The target is a hemoglobin-like flavoprotein fused to a Roadblock/LC7 domain, from Methylacidiphilum; the sequence used may cover only one domain.

Target sequence: MTQERIKLIQKSWLYVMDKADEAGRLFYKRLFEVEPNVRSLFKENIEKQGKKLIDVINWIVLNLQDIDTVFGGAKELARRHVRYGVQVEHYPLVGHTLIWTLGNIIGKEWTKELEQAWTEAYEALSQVMIEEHKKGQ

Starting binder, a 67-residue helical miniprotein: SRDELYRAVRRAAIRSYDAYERAARESEDPEEIERLARDFENVYKALQRILRRLRGESGFEALLEEQ

Computed backbone of the complex, before any changes:
Amino acid sequence: MTQERIKLIQKSWLYVMDKADEAGRLFYKRLFEVEPNVRSLFKENIEKQGKKLIDVINWIVLNLQDIDTVFGGAKELARRHVRYGVQVEHYPLVGHTLIWTLGNIIGKEWTKELEQAWTEAYEALSQVMIEEHKKGQ
Amino acid sequence: SRDELYRAVRRAAIRSYDAYERAARESEDPEEIERLARDFENVYKALQRILRRLRGESGFEALLEEQ
């Protein structure tokens, strides 16, 4: 991740935060449309789950300059996901759903470069999480 | 109000990013580019603190406990 891409992600997140509640709802609506079977993994209502998702992403985005801290948090999250019954194949599903959601929320400011920056960030995080997930099995 | 403060700091963050981006394209002074990058990072962190108060967040560990 270049510093330029990190700042681009951070700037783009400002647009998402104006629509945080909408982004959280849109993410889970889409996720359950694409894969209804994952709904049973979530104990909270969609409003609360959406807020938790946005808050976690917000923490990640804030700390992208300190990638070791972000990876440490991702490992903790992956270990919790194992206890919740999350499977390895869920990580690509979440990634595609997230990128789709960001594009819809950001709208006209969504560019190919921005998509590539978010995709690179998610793929790096998900690789760390999948590796940690496999250790906890 | 806190909403007005949030929006004002958000506009400042956007302006700070734009100054950084322009310097990254046009400036021949690496120290200016780095200073502007740090300015954006600092405004961005201030914005995040305001947002956490608006949403009632505590810390990353608390977020994990509620997953």

The site is mostly helical. On the target, nonpolar L14, M17, W59, L62 and L77 lie among charged residues such as K7, K11, D18 and D55. Nothing here is measured; all structures and effects on binding are a model's predictions.

The first mutant combines Y17D in helix 1 with L63N and L64Y in helix 3. The original residues rest on target K7, L8 and K11 (Y17), D55 and V56 (L63), and E76, L77 and R80 (L64). After these mutations, the binder is predicted to bind far more loosely. No reliable pose emerges. Disturbing two packing patches may be too much, but no single mutation can be blamed.

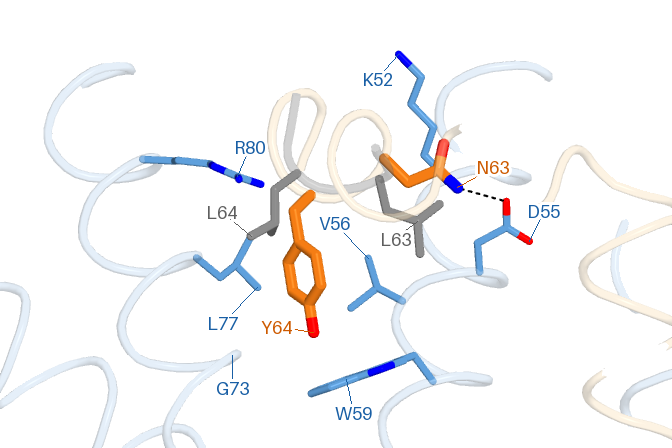
L64Y and L63N near target D55, V56, L77 and R80, with old side chains gray, new ones orange and target residues blue. These views use one predicted model apiece and draw its polar contacts as dashes; the text counts only contacts that most of the models share.

Next come V9L, E41D and L63I. Binder V9 has no stable contact, E41 in helix 2 salt-bridges target K7 and lies against target Q65, and L63 touches target D55 and V56. Under these mutations, predicted affinity goes up, and this mutant becomes the running best. D41 keeps the bridge and hydrogen-bonds to target Q65, I63 keeps the same partners, and L9 stays off the interface. Binder Y44 loses target V61, and binder Q48 its hydrogen bond to target N58. The shorter acid may fit better, though its effect is not isolated.

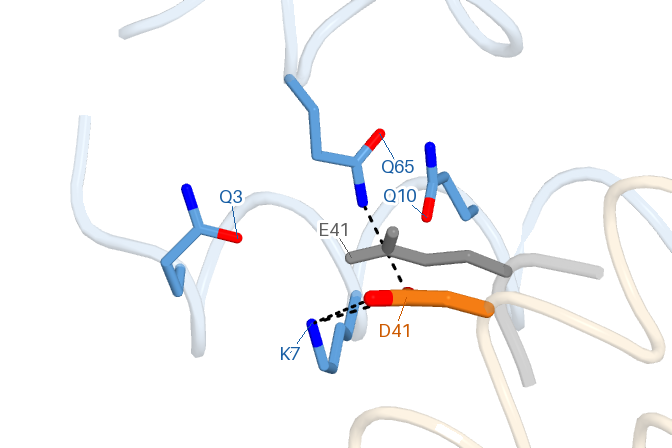
E41D beside target K7 and Q65.

D3E changes a helix 1 residue with no lasting target contact. This binder is computed to bind more strongly than the running best and replaces it. E3 has no partner either, although binder Q48 regains its bond to target N58. Glutamate favors helices more than aspartate does, so the benefit may be indirect.

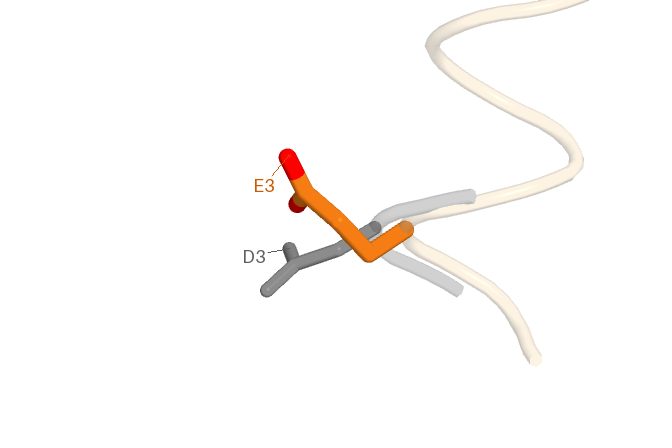
D3E, with no target residue close enough to draw.

R10L replaces a helix 1 arginine that salt-bridges target D18. After R10L, the binder is expected to bind much more loosely. The leucine settles on target L14 and M17, and its neighbors gain packing, but the bridge disappears, as do hydrogen bonds from binder D41 and Q48. Extra nonpolar contact apparently cannot repay those polar losses.

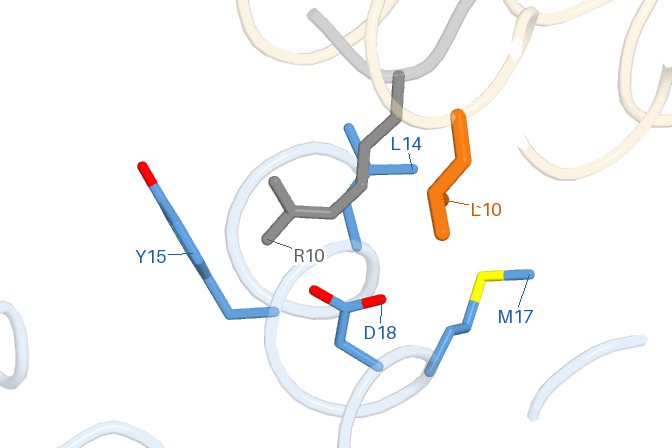
R10L among target L14, M17 and D18.

F40D swaps out a helix 2 ring lying against target K7 and Q10. Under F40D, modelled affinity drops sharply. The binder cannot be placed with confidence. Although an acid could pair with lysine, this spot probably needs a ring covering the carbon portions of those side chains.

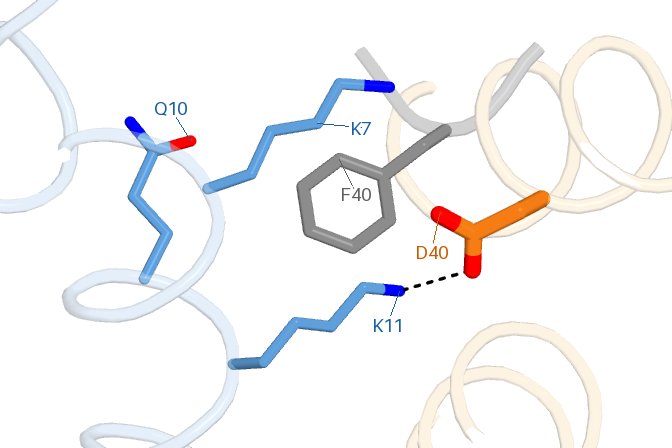
F40D near target K7, Q10 and K11.

A13R enlarges a helix 1 residue that just grazes target L14. This binder is predicted to bind far more weakly than the running best. No dependable complex forms in the model, perhaps because a long, charged side chain has no room here.

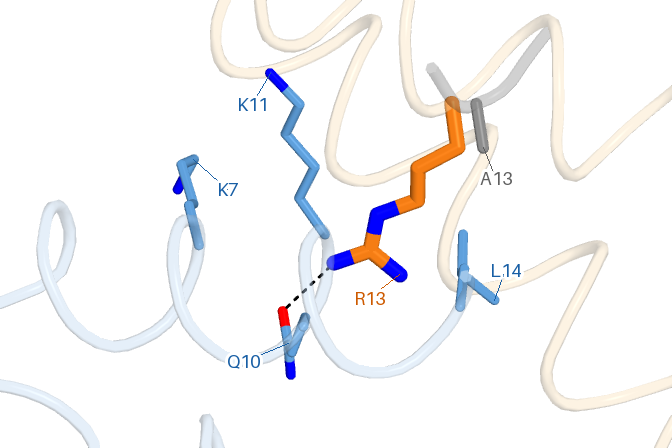
A13R facing target Q10, K11 and L14.

R7F, Q48Y and G59A come together. Binder R7 salt-bridges target D18, binder Q48 bonds to target N58 and touches target L62, and binder G59 sits in a loop without a steady partner. After these mutations, the binder is modelled to bind more loosely. F7 only brushes target D18, Y48 packs without the hydrogen bond, and A59 remains free. Binder Y44 also loses its bond to the target Q10 backbone. These polar losses may outweigh gains elsewhere, but the mutations cannot be separated.

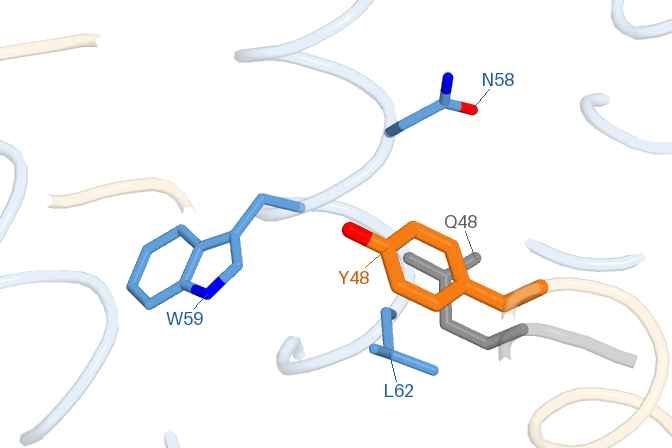
Q48Y beside target N58, W59 and L62.

R10Y revisits the arginine paired with target D18. Under R10Y, computed affinity goes down. The tyrosine lies against target L14 and D18 and hydrogen-bonds to the L14 backbone. Its reach and polar tip may explain why it costs less than leucine, even without the salt bridge.

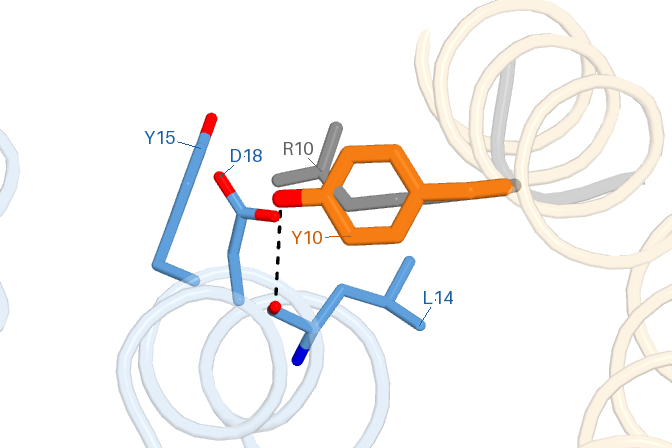
R10Y near target L14, Y15 and D18.

Y20M replaces a helix 1 ring resting on target K7. This binder is expected to bind much more weakly than the running best. Methionine still touches that lysine, so the contacts alone do not explain the drop. A flat, rigid ring may support it better than a flexible chain.

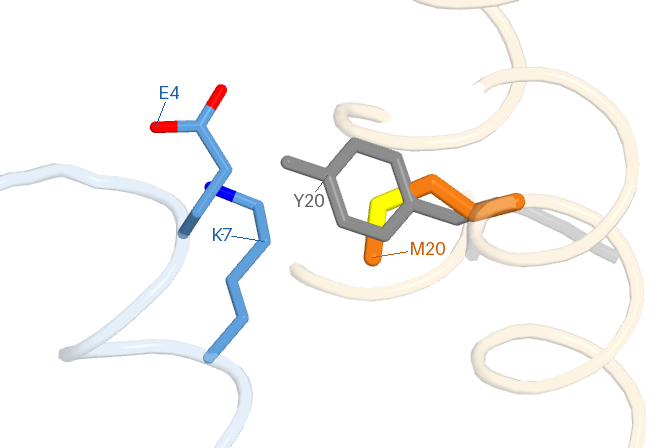
Y20M beside target E4 and K7.

Y6A trims a helix 1 tyrosine in light contact with target L14, M17 and D18. After Y6A, predicted binding is far looser. Alanine makes no stable contact, and binder L47 comes off target L14. The ring may shelter this patch more than its faint contacts suggest.

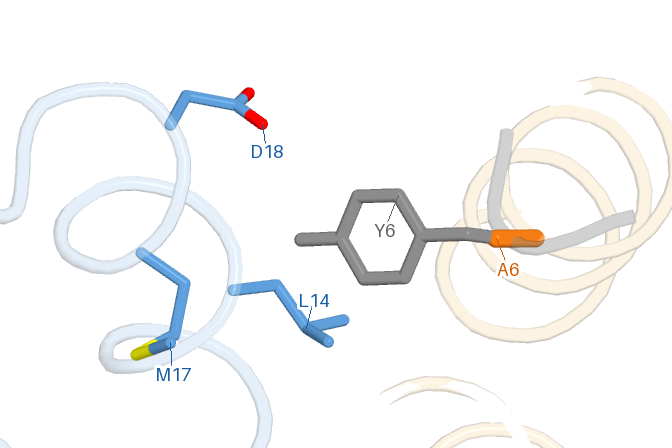
Y6A near target L14, M17 and D18.

D41T alters the acid that bridges to target K7 and hydrogen-bonds to target Q65. Under D41T, modelled affinity falls steeply. Threonine scarcely reaches either partner. Both glutamate and aspartate form the bridge, so negative charge is probably what this position needs.

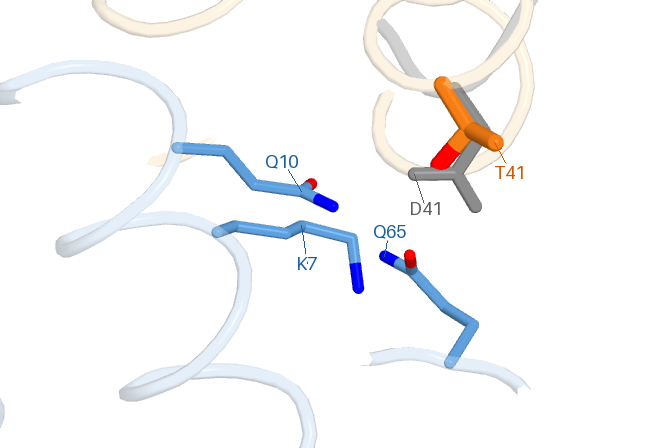
D41T with target K7, Q10 and Q65.

Y6D returns to the tyrosine skimming target L14, M17 and D18. This binder is computed to bind far more weakly than the running best. Aspartate finds no partner, binder L47 leaves target L14, and binder L51 and R55 leave target M17. Since alanine also fares badly, the missing ring is a likelier common cause than the added charge.

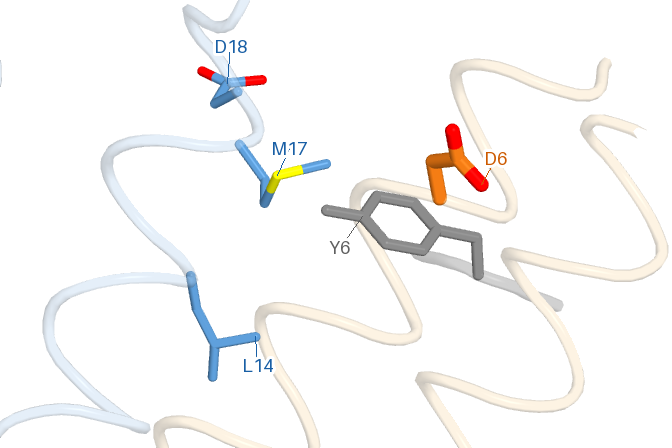
Y6D near target L14, M17 and D18.

L64H changes a helix 3 leucine nestled against target E76, L77 and R80. After L64H, the binder is predicted to bind more loosely. Histidine hydrogen-bonds to target E76 and keeps a backbone bond to target R80, but no longer packs against that arginine or target L77. Binder F60 also loses target W59 and G73. The new polar bond seems a poor trade for nonpolar fit.

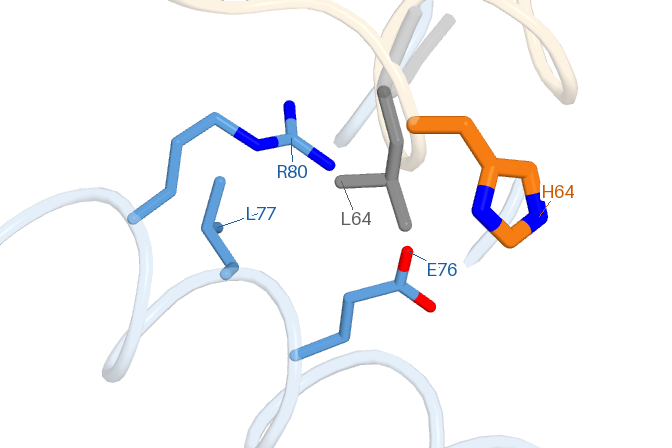
L64H against target E76, L77 and R80.

L51S shortens a helix 2 leucine that contacts target M17. Under L51S, expected affinity goes down sharply. Serine hardly meets the methionine, and binder Q48 loses its bond to target N58. A small polar group probably leaves this greasy surface poorly covered.

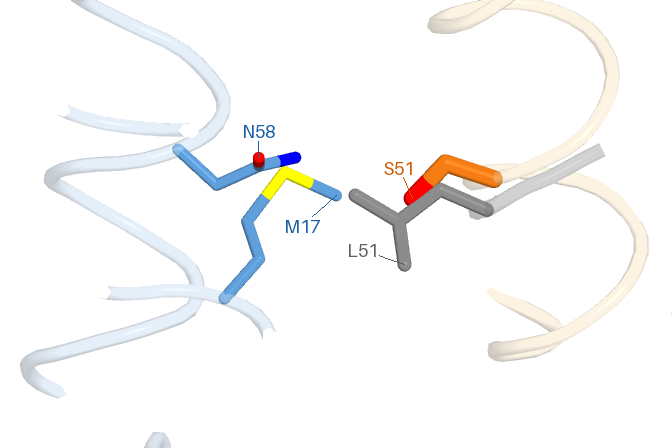
L51S near target M17 and N58.

L47I reshapes a helix 2 side chain touching target L14. This binder is modelled to bind more weakly than the running best. Isoleucine keeps that contact and binder F40 gains target K11, so the contacts give no explanation. Branching next to the backbone may crowd the site or suit the helix less well.

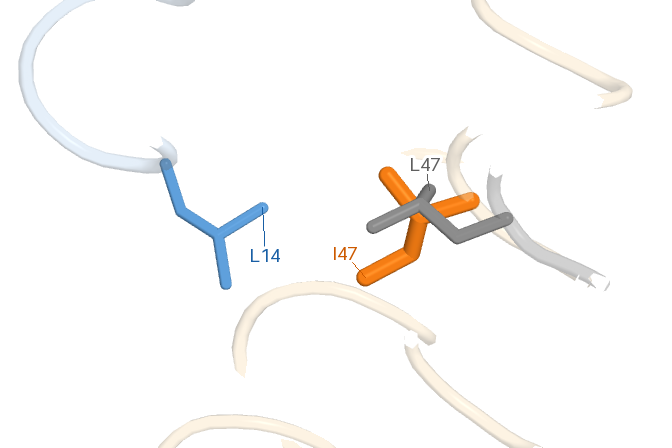
L47I beside target L14.

R10V puts valine in place of the arginine bridging target D18. After R10V, computed binding is much looser. Valine only grazes target L14, while binder L47 and R55 lose target L14 and M17, respectively. Together with leucine and tyrosine, this suggests a need for both length and positive charge.

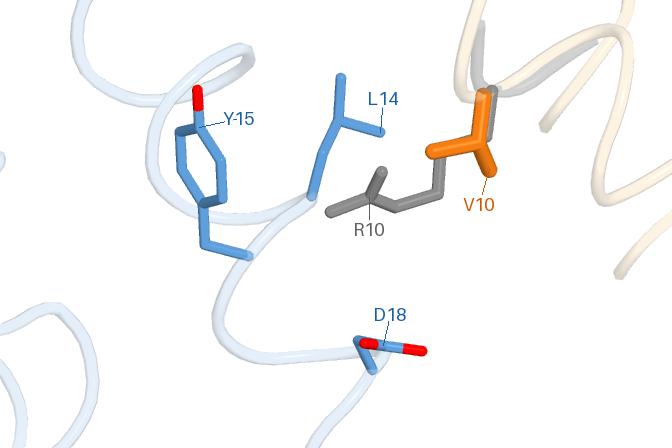
R10V near target L14, Y15 and D18.

Y20W, Y44T and F60Y alter one ring in each helix. Y20 rests on target K7, and F60 on target W59 and G73. Y44 covers target Q10, L14 and L62 and bonds to the Q10 backbone. Under these mutations, predicted affinity falls a long way. The pose shifts: W20 meets target E4 and K7, Y60 retains only target W59, and T44 makes just glancing contacts. Losing the binder's Y44 ring plausibly contributes, but its share is unknown.

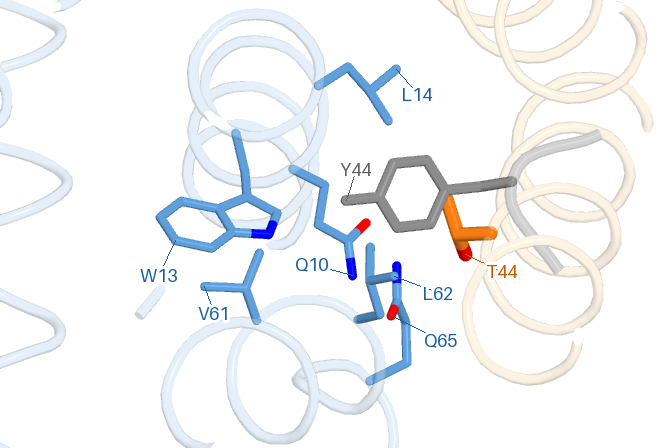
Y44T among target Q10, L14, L62 and Q65.

Y44N changes only the tyrosine spanning target Q10, L14 and L62. This binder is expected to bind more weakly than the running best. Asparagine hydrogen-bonds to target Q10 but supplies none of the packing, and binder L47, Q48 and L51 lose contacts too. A hydrogen bond alone apparently cannot replace the ring.

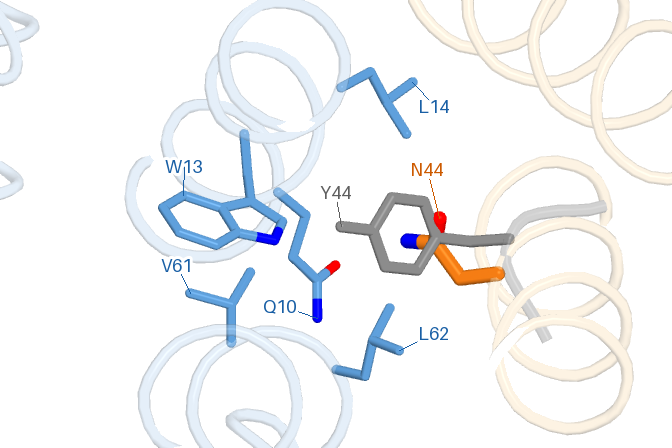
Y44N among target Q10, L14 and L62.

L47A cuts back the leucine lying against target L14. After L47A, the binder is predicted to bind tighter, and the mutation is kept. Alanine has no stable target contact, so no new interaction at this position accounts for the gain. Given the isoleucine result, a small, helix-favoring residue may let the surrounding side chains settle better.

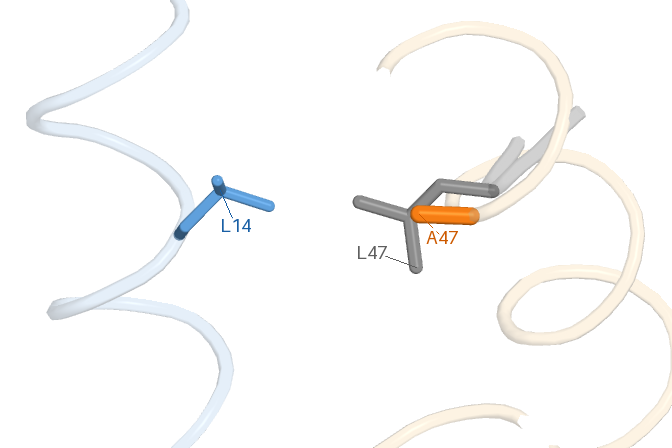
L47A beside target L14.

The best design overall carries D3E, V9L, E41D, L47A and L63I, and its predicted binding is far better than that of the start.

Final sequence: SREELYRALRRAAIRSYDAYERAARESEDPEEIERLARDFDNVYKAAQRILRRLRGESGFEAILEEQ

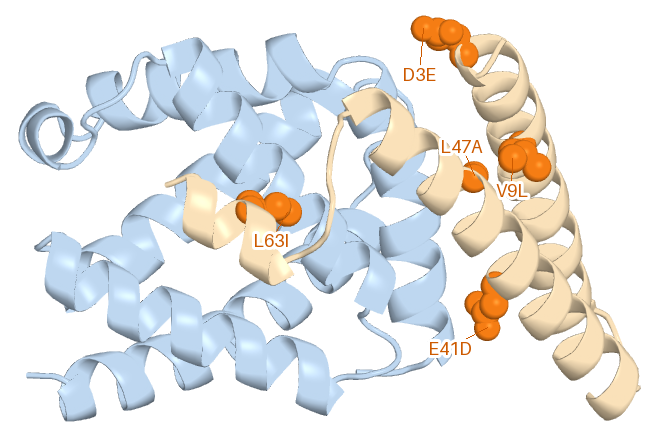
The final complex, with the target pale blue, the binder pale orange and side chains that differ from the start as orange spheres.

The predictions favor a binder that pairs charges around an aromatic and aliphatic face. Binder position 10 does best with arginine opposite target D18, and position 41 with an acid opposite target K7. Rings are favored at binder positions 20 and 40 against that lysine, at 44 across target Q10, L14 and L62, and at 6 despite its light contact. Leucines suit binder position 51, on target M17, and position 64, on target L77. Binder Y17, Q48 and F60 also line the interface, though none is tested alone. Glutamate at binder position 3 and alanine at 47 are preferred without steady contact of their own. The predictions argue against trading salt bridges for nonpolar contact, replacing the rings or those two leucines with small or polar residues, and putting a bulky, charged side chain at binder position 13.